Interviewer: How does a nanobody grip a surface where acidic side chains lie beside exposed hydrophobic ones? That is the problem posed by this bacterial non-heme iron oxygenase ferredoxin subunit.

The target sequence: MARFVKVADVGEVPPGTVKLVFVEGFPVALYNVEGQVYATDDTCTHDEASMSEGKLTGPVIKCYLHGAEYDVRTGKVLRMPAVAPLNTHAVKVEGKEIWVSLDGQGQGGGSL

The starting nanobody: QVQLVESGGSLVQPGGSLRLSCAASGRLSRFKVVGWFRQAPGKEREFVAAIYIRDGITNYADSAKGRFTLSRDNTKNTVYLQMNSLKPDDTAVYYCAALHLGRGSSKASGYWYWGQGTQVTVSS

Designer: Hydrophobic groups favor burial, while carboxylates need water or polar partners. All structures and binding effects here come from computation, not measurement. Numbering runs sequentially along each chain, with no antibody scheme.

At the start, the binder's Tyr52, Ile57 and Asn59 in CDR2 gather around target Phe22, while its Lys32, Val33 and Leu99 meet target Pro27. Binder Arg54 and Asp55 lie near target Glu53, and Arg103 reaches target Glu48.

Interviewer: What does A108R, in CDR3, do?

Designer: Predicted affinity is essentially unchanged. Ala108 has no stable partner, and arginine only grazes target Leu102. The pose shifts and binder Leu101 settles against target Glu48, without net benefit. We keep the starting design.

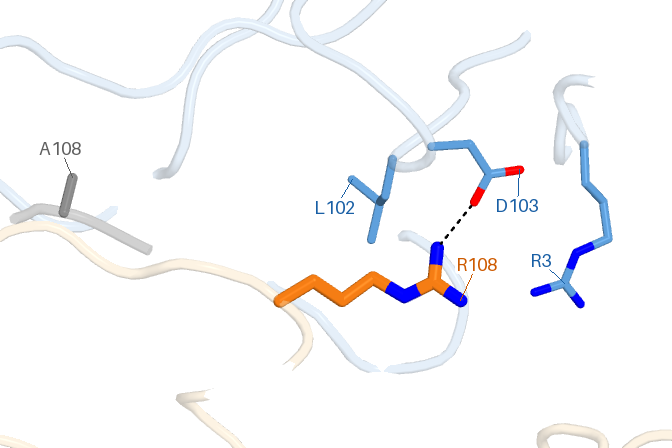
A108R near target Arg3, Leu102 and Asp103, with the old binder overlaid on the new pose, the old side chain gray, the new one orange and target residues blue. Here and below, any dashes link polar atoms that lie close in one sampled model; the text follows the consensus of the predictions, so the two can differ.

Interviewer: And R103Y/W112T, also in CDR3?

Designer: Predicted affinity decreases sharply. Arg103 had a backbone hydrogen bond with target Glu48, and Trp112 rested against target Gly25. The mutant has no reliable docked position. Losing a positive charge near an acid or losing a broad ring could each be responsible.

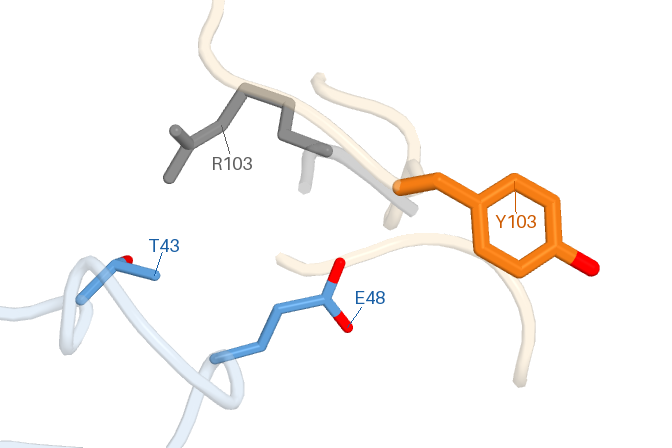
R103Y overlaid on the earlier pose, with target Thr43 and Glu48.

Interviewer: What about the acidic pair A108E/S109E in that loop?

Designer: Predicted affinity holds about level. Ala108 had no lasting contact, Ser109 only brushed target Phe26, Asp41 and Asn87, and neither glutamate finds a partner. As the pose shifts, binder Leu101 meets target Glu48, while Tyr52 loses its hydrogen bond to target Asp42. The start remains the running best.

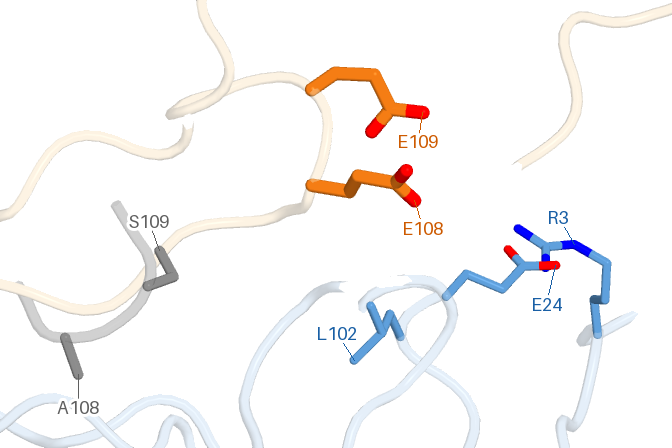
A108E/S109E near target Arg3, Glu24 and Leu102, with the old binder overlaid on the new pose.

Interviewer: How does D55Y, in CDR2, fare?

Designer: It brings a large increase in predicted affinity and becomes the running best. Asp55 placed a negative charge beside target Glu53. Tyrosine removes that, lies against target Ser50, and hydrogen-bonds to the Ser50 backbone and to target Tyr64. Relieved repulsion and the new contacts probably both help.

The pose adjusts too. Binder Tyr52 now presses against target Pro27 and Asp42, and Lys32 against target Thr43. Binder Arg54 gives up its salt bridge to Glu53, while Leu99 leaves Pro27 and Trp112 leaves target Gly25.

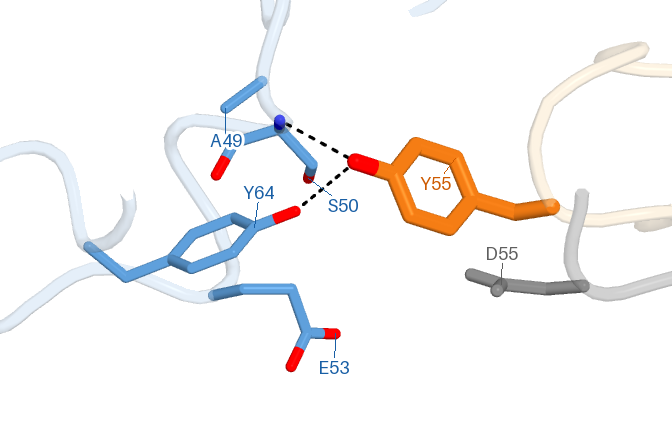
D55Y with target Ala49, Ser50, Glu53 and Tyr64.

Interviewer: On that background, what does Y52R do in CDR2?

Designer: Predicted affinity decreases steeply. Tyr52 nestled among target Leu20, Phe22, Pro27 and Asp42, hydrogen-bonding to the last. With arginine, no convincing complex emerges. It could in principle pair with the aspartate, but a flexible, charged chain likely suits those hydrophobic neighbors poorly.

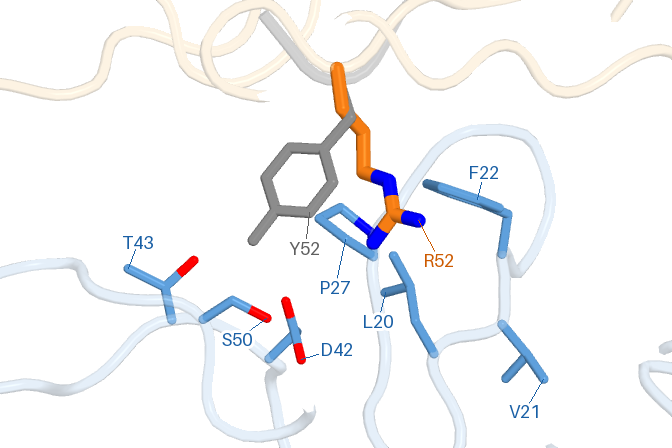
Y52R overlaid on the earlier pose, with target Leu20, Phe22, Pro27 and Asp42.

Interviewer: And S106T/A108R in CDR3?

Designer: There is no real change in predicted affinity. Threonine skims target Asn87 as serine did, and Arg108 loses alanine's faint contact with target Asp41 and Asn87. Both positions seem peripheral, and neither change is kept.

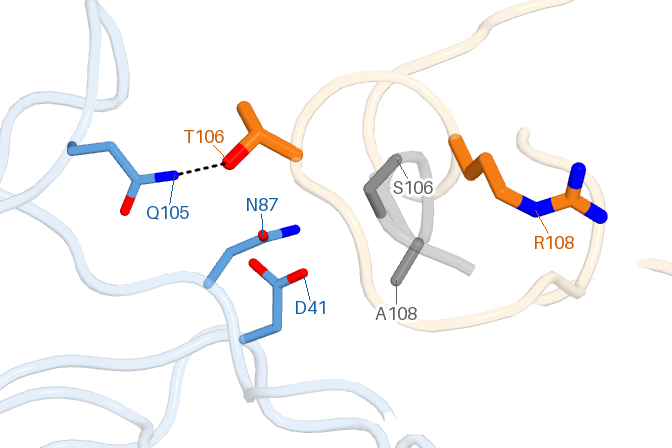
S106T/A108R with target Asp41, Asn87 and Gln105.

Interviewer: What happens with L101I, earlier in that loop?

Designer: Predicted affinity stays about the same. Leucine lay against target Glu48, whereas isoleucine, branched closer to the backbone, hardly reaches it. Binder Tyr52 also loses its packing with target Asp42. Those losses appear tolerable, but we retain leucine.

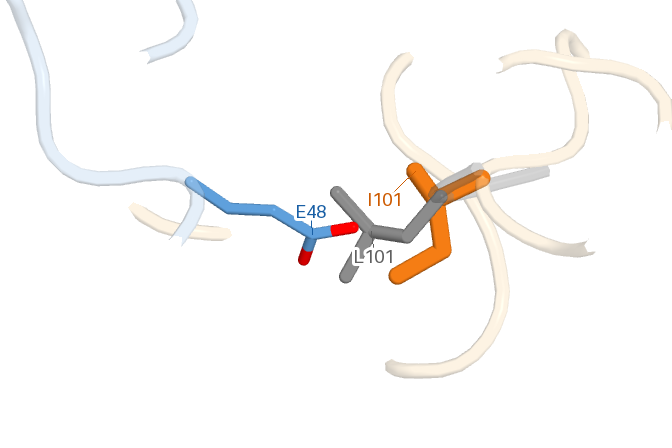
L101I with target Glu48.

Interviewer: And S109R, further along CDR3?

Designer: The mutant roughly matches the running best in predicted affinity. In this pose, Ser109 touched target Phe26 and hydrogen-bonded to target Asn87. Arginine just lies against Asn87, which suggests that the hydrogen bond is replaceable. Serine stays.

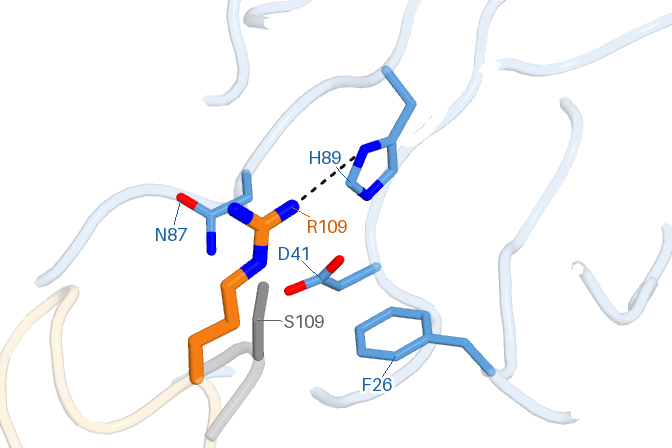
S109R with target Phe26, Asp41, Asn87 and His89.

Interviewer: What does S106T do alone?

Designer: It leaves predicted affinity much as it was. The extra methyl group does not improve the glancing contact with target Asn87. Binder Ala108 gains contact with target Phe26 and Leu102, to no evident advantage, so the change is set aside.

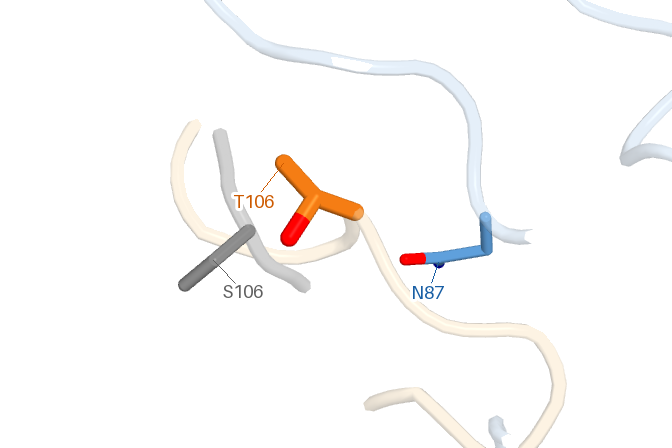
S106T with target Asn87.

Interviewer: How about R54M/L101G, spanning CDR2 and CDR3?

Designer: A large decrease in predicted affinity follows. Arg54 was lightly touching target Asp47 and Glu48, Leu101 leaned on Glu48, and the mutant cannot be placed with confidence. Methionine removes a positive charge near those acids, while glycine removes a side chain and may loosen CDR3. Their shares of the loss cannot be separated.

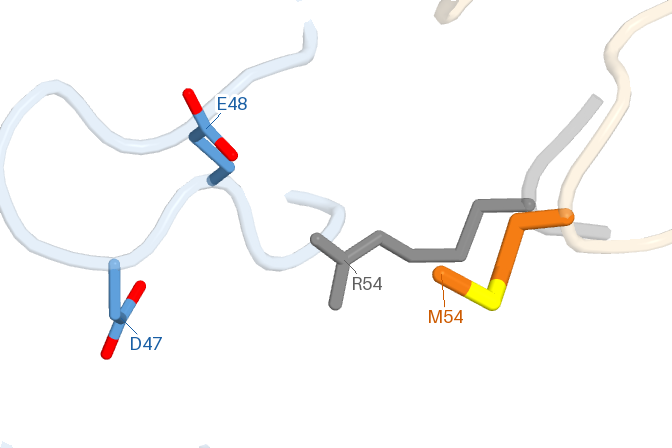
R54M overlaid on the earlier pose, with target Asp47 and Glu48.

Interviewer: And I57S/S106D, in the same loops?

Designer: Predicted affinity decreases greatly. Ile57 covered target Phe22, Ser106 only skimmed target Asn87, and the mutant finds no dependable pose. Losing hydrophobic cover on Phe22 is a plausible cause, but the added negative charge may also hurt.

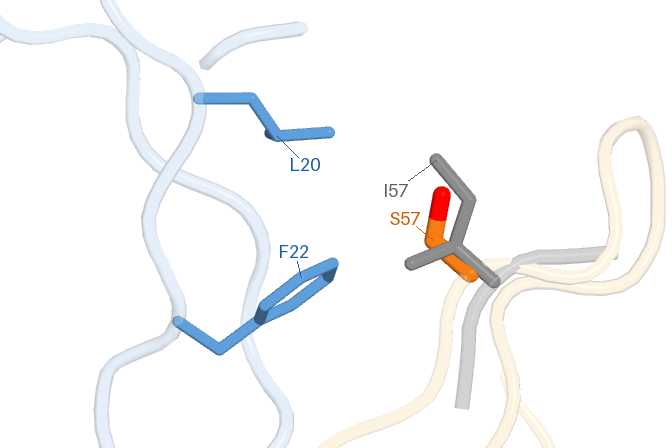
I57S overlaid on the earlier pose, with target Leu20 and Phe22.

Interviewer: What comes of Y55M/G104T, again in CDR2 and CDR3?

Designer: Predicted affinity decreases, so neither change is kept. In a shifted pose, methionine contacts target Ser50 and Glu53 but lacks tyrosine's hydrogen bonds to Ser50 and target Tyr64. Thr104 loses glycine's faint contact with target Thr45. Position 55 may need a hydrogen-bonding side chain, though threonine could also be straining CDR3.

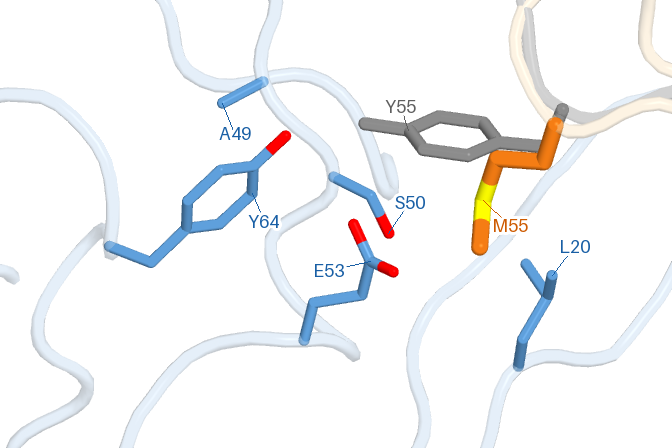
Y55M with target Leu20, Ser50, Glu53 and Tyr64.

Interviewer: What about Y52K in CDR2?

Designer: The decrease in predicted affinity is severe. Tyrosine's contacts with target Leu20, Phe22, Pro27 and Asp42 give way to an unresolved binding mode. As with arginine, a positive charge apparently cannot replace a ring bearing a hydroxyl.

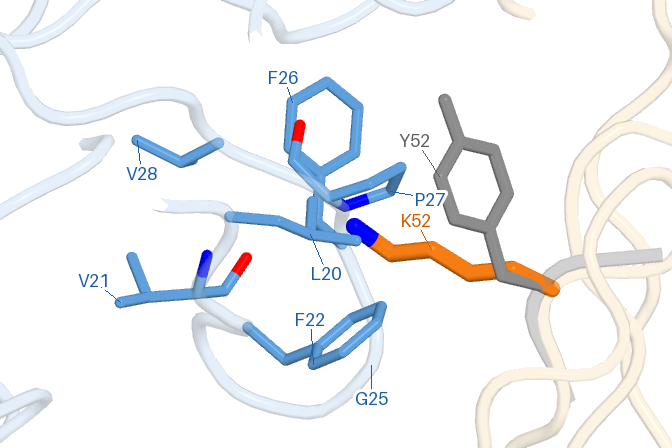
Y52K overlaid on the earlier pose, with target Leu20, Phe22, Phe26 and Pro27.

Interviewer: And A50N, at the start of CDR2?

Designer: Predicted affinity decreases markedly. Binder Ala50 only just reached target Gly25, yet the asparagine mutant has no trustworthy pose. So faint a contact does not explain the loss. Perhaps there is no room for a larger polar group.

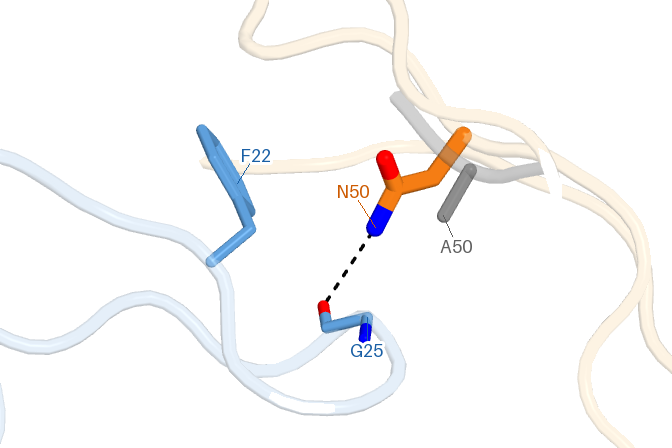
A50N with target Phe22 and Gly25.

Interviewer: What does V33S do in CDR1?

Designer: Predicted affinity increases, and this mutant becomes the running best. Valine rested against target Pro27, while the smaller serine hydrogen-bonds to the backbone of target Gly25. The pose moves, and binder Lys32 leaves Pro27 and forms a salt bridge with target Glu48.

Binder Leu101 trades Glu48 for target Thr43, Trp112 returns to Gly25, and Tyr52 loses its packing with target Asp42. The gain may owe as much to this resettling as to the new hydrogen bond.

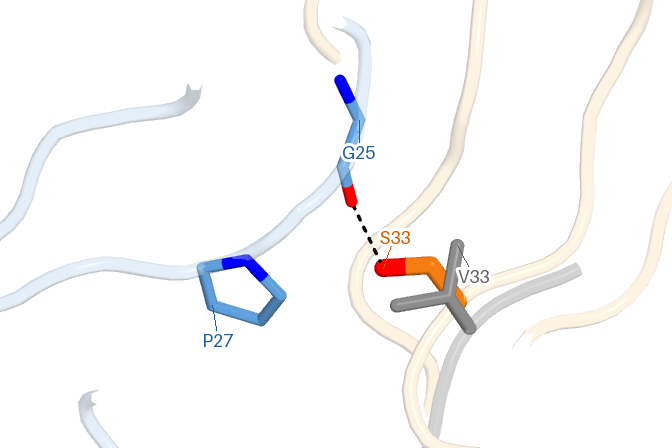
V33S with target Gly25 and Pro27.

Interviewer: With Ser33 and Tyr55 in place, how does L101F/S109I in CDR3 compare?

Designer: Predicted affinity hardly moves. Leu101 contacted target Phe26 and Thr43, and phenylalanine keeps only Thr43. Position 109 exchanges a light touch on target Asp41 for one on Asn87. The added hydrophobic bulk seems to find little to cover, and the running best stands.

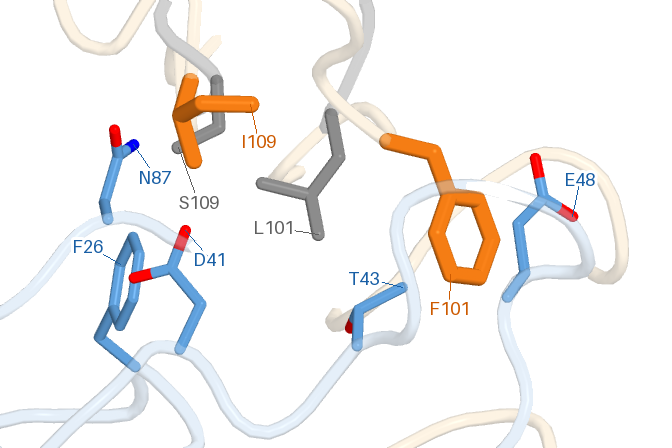
L101F/S109I with target Phe26, Asp41, Thr43 and Asn87.

Interviewer: And S33R in CDR1?

Designer: Predicted affinity decreases by a wide margin. Serine hydrogen-bonded to the backbone of target Gly25, and arginine yields no credible docking. Since valine and serine are both accommodated, the likely trouble is a long, charged side chain in a tight space.

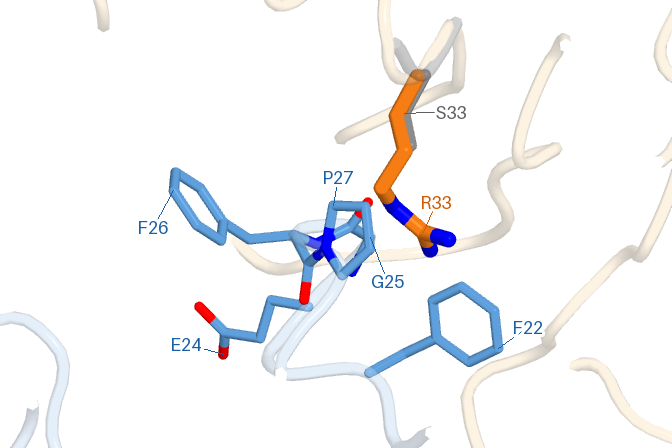
S33R overlaid on the earlier pose, with target Phe22, Gly25, Phe26 and Pro27.

Interviewer: What does Y52R do on the Ser33 background?

Designer: Predicted affinity again decreases sharply. Tyr52 still lay against target Leu20, Phe22 and Pro27 and hydrogen-bonded to Asp42, and replacing it leaves the complex uncertain. The preference for tyrosine over arginine survives the shift in pose.

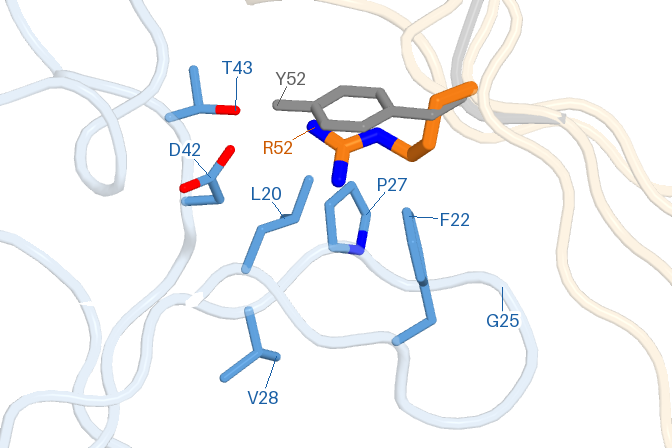
Y52R overlaid on the earlier pose, with target Leu20, Phe22, Pro27 and Asp42.

Interviewer: What about K32N/Y55R, in CDR1 and CDR2?

Designer: Predicted affinity increases, and both changes are carried forward. Asn32 hydrogen-bonds to target Thr43, replacing lysine's packing there and its salt bridge to target Glu48. Where Tyr55 engaged target Ser50, arginine stretches along Leu20, Ser50 and Glu53, hydrogen-bonds to Ser50 and Ser52, and forms a salt bridge with Glu53.

Binder Tyr52 regains its packing with target Asp42, and Arg54 bonds to the backbone of target Asp47, while Ser33 loses its bond to target Gly25. Charge pairing at position 55 is an appealing explanation, but neither change appears alone, so the credit belongs to the pair.

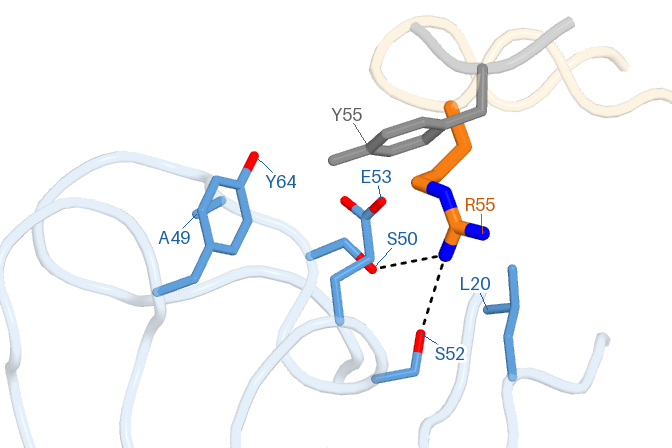
Y55R with target Leu20, Ser50, Ser52 and Glu53.

Interviewer: Which design comes out best overall?

Designer: That last mutant, which is K32N/V33S/D55R relative to the start. Its predicted affinity is far higher, and its interface is modelled with confidence.

The final sequence: QVQLVESGGSLVQPGGSLRLSCAASGRLSRFNSVGWFRQAPGKEREFVAAIYIRRGITNYADSAKGRFTLSRDNTKNTVYLQMNSLKPDDTAVYYCAALHLGRGSSKASGYWYWGQGTQVTVSS

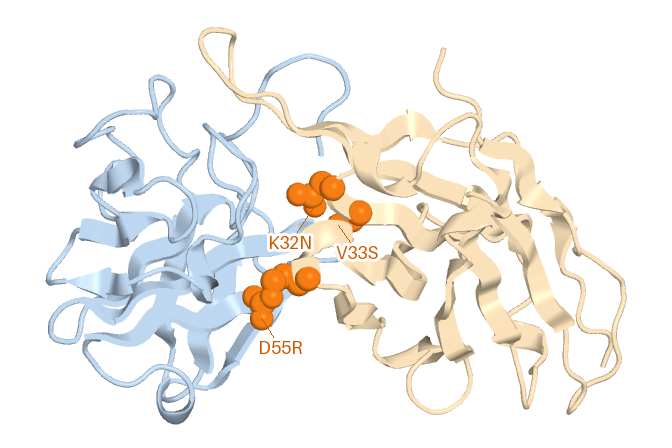
The whole final complex, with the target pale blue, the binder pale orange and side chains that differ from the start as orange spheres.

Interviewer: So what does this target want from a binder?

Designer: The predictions favor a covered hydrophobic patch with polar partners around it. Binder Tyr52 is central, with its ring among target Leu20, Phe22 and Pro27 and a hydrogen bond to Asp42. Binder Ile57 and Asn59 help cover Phe22, Leu99 and Leu101 meet target Phe26, and Phe47 and Trp112 lie against target Gly25.

At binder position 55, they favor a large hydrogen-bond donor, tyrosine or arginine, reaching target Ser50 near Glu53. Binder Arg54 and Arg103 engage the target's His46 to Glu48 loop and look worth keeping, although each is replaced only alongside another change. Small residues suit binder positions 33 and 50, and Asn32, paired with Arg55, offers a polar partner for target Thr43.

The predictions argue against aspartate at binder position 55, arginine or lysine at 52, arginine at 33 and asparagine at 50. The changes tried at 106, 108 and 109 offer no gain. Positive charge appears useful where it can reach an acid without displacing the hydrophobic contacts.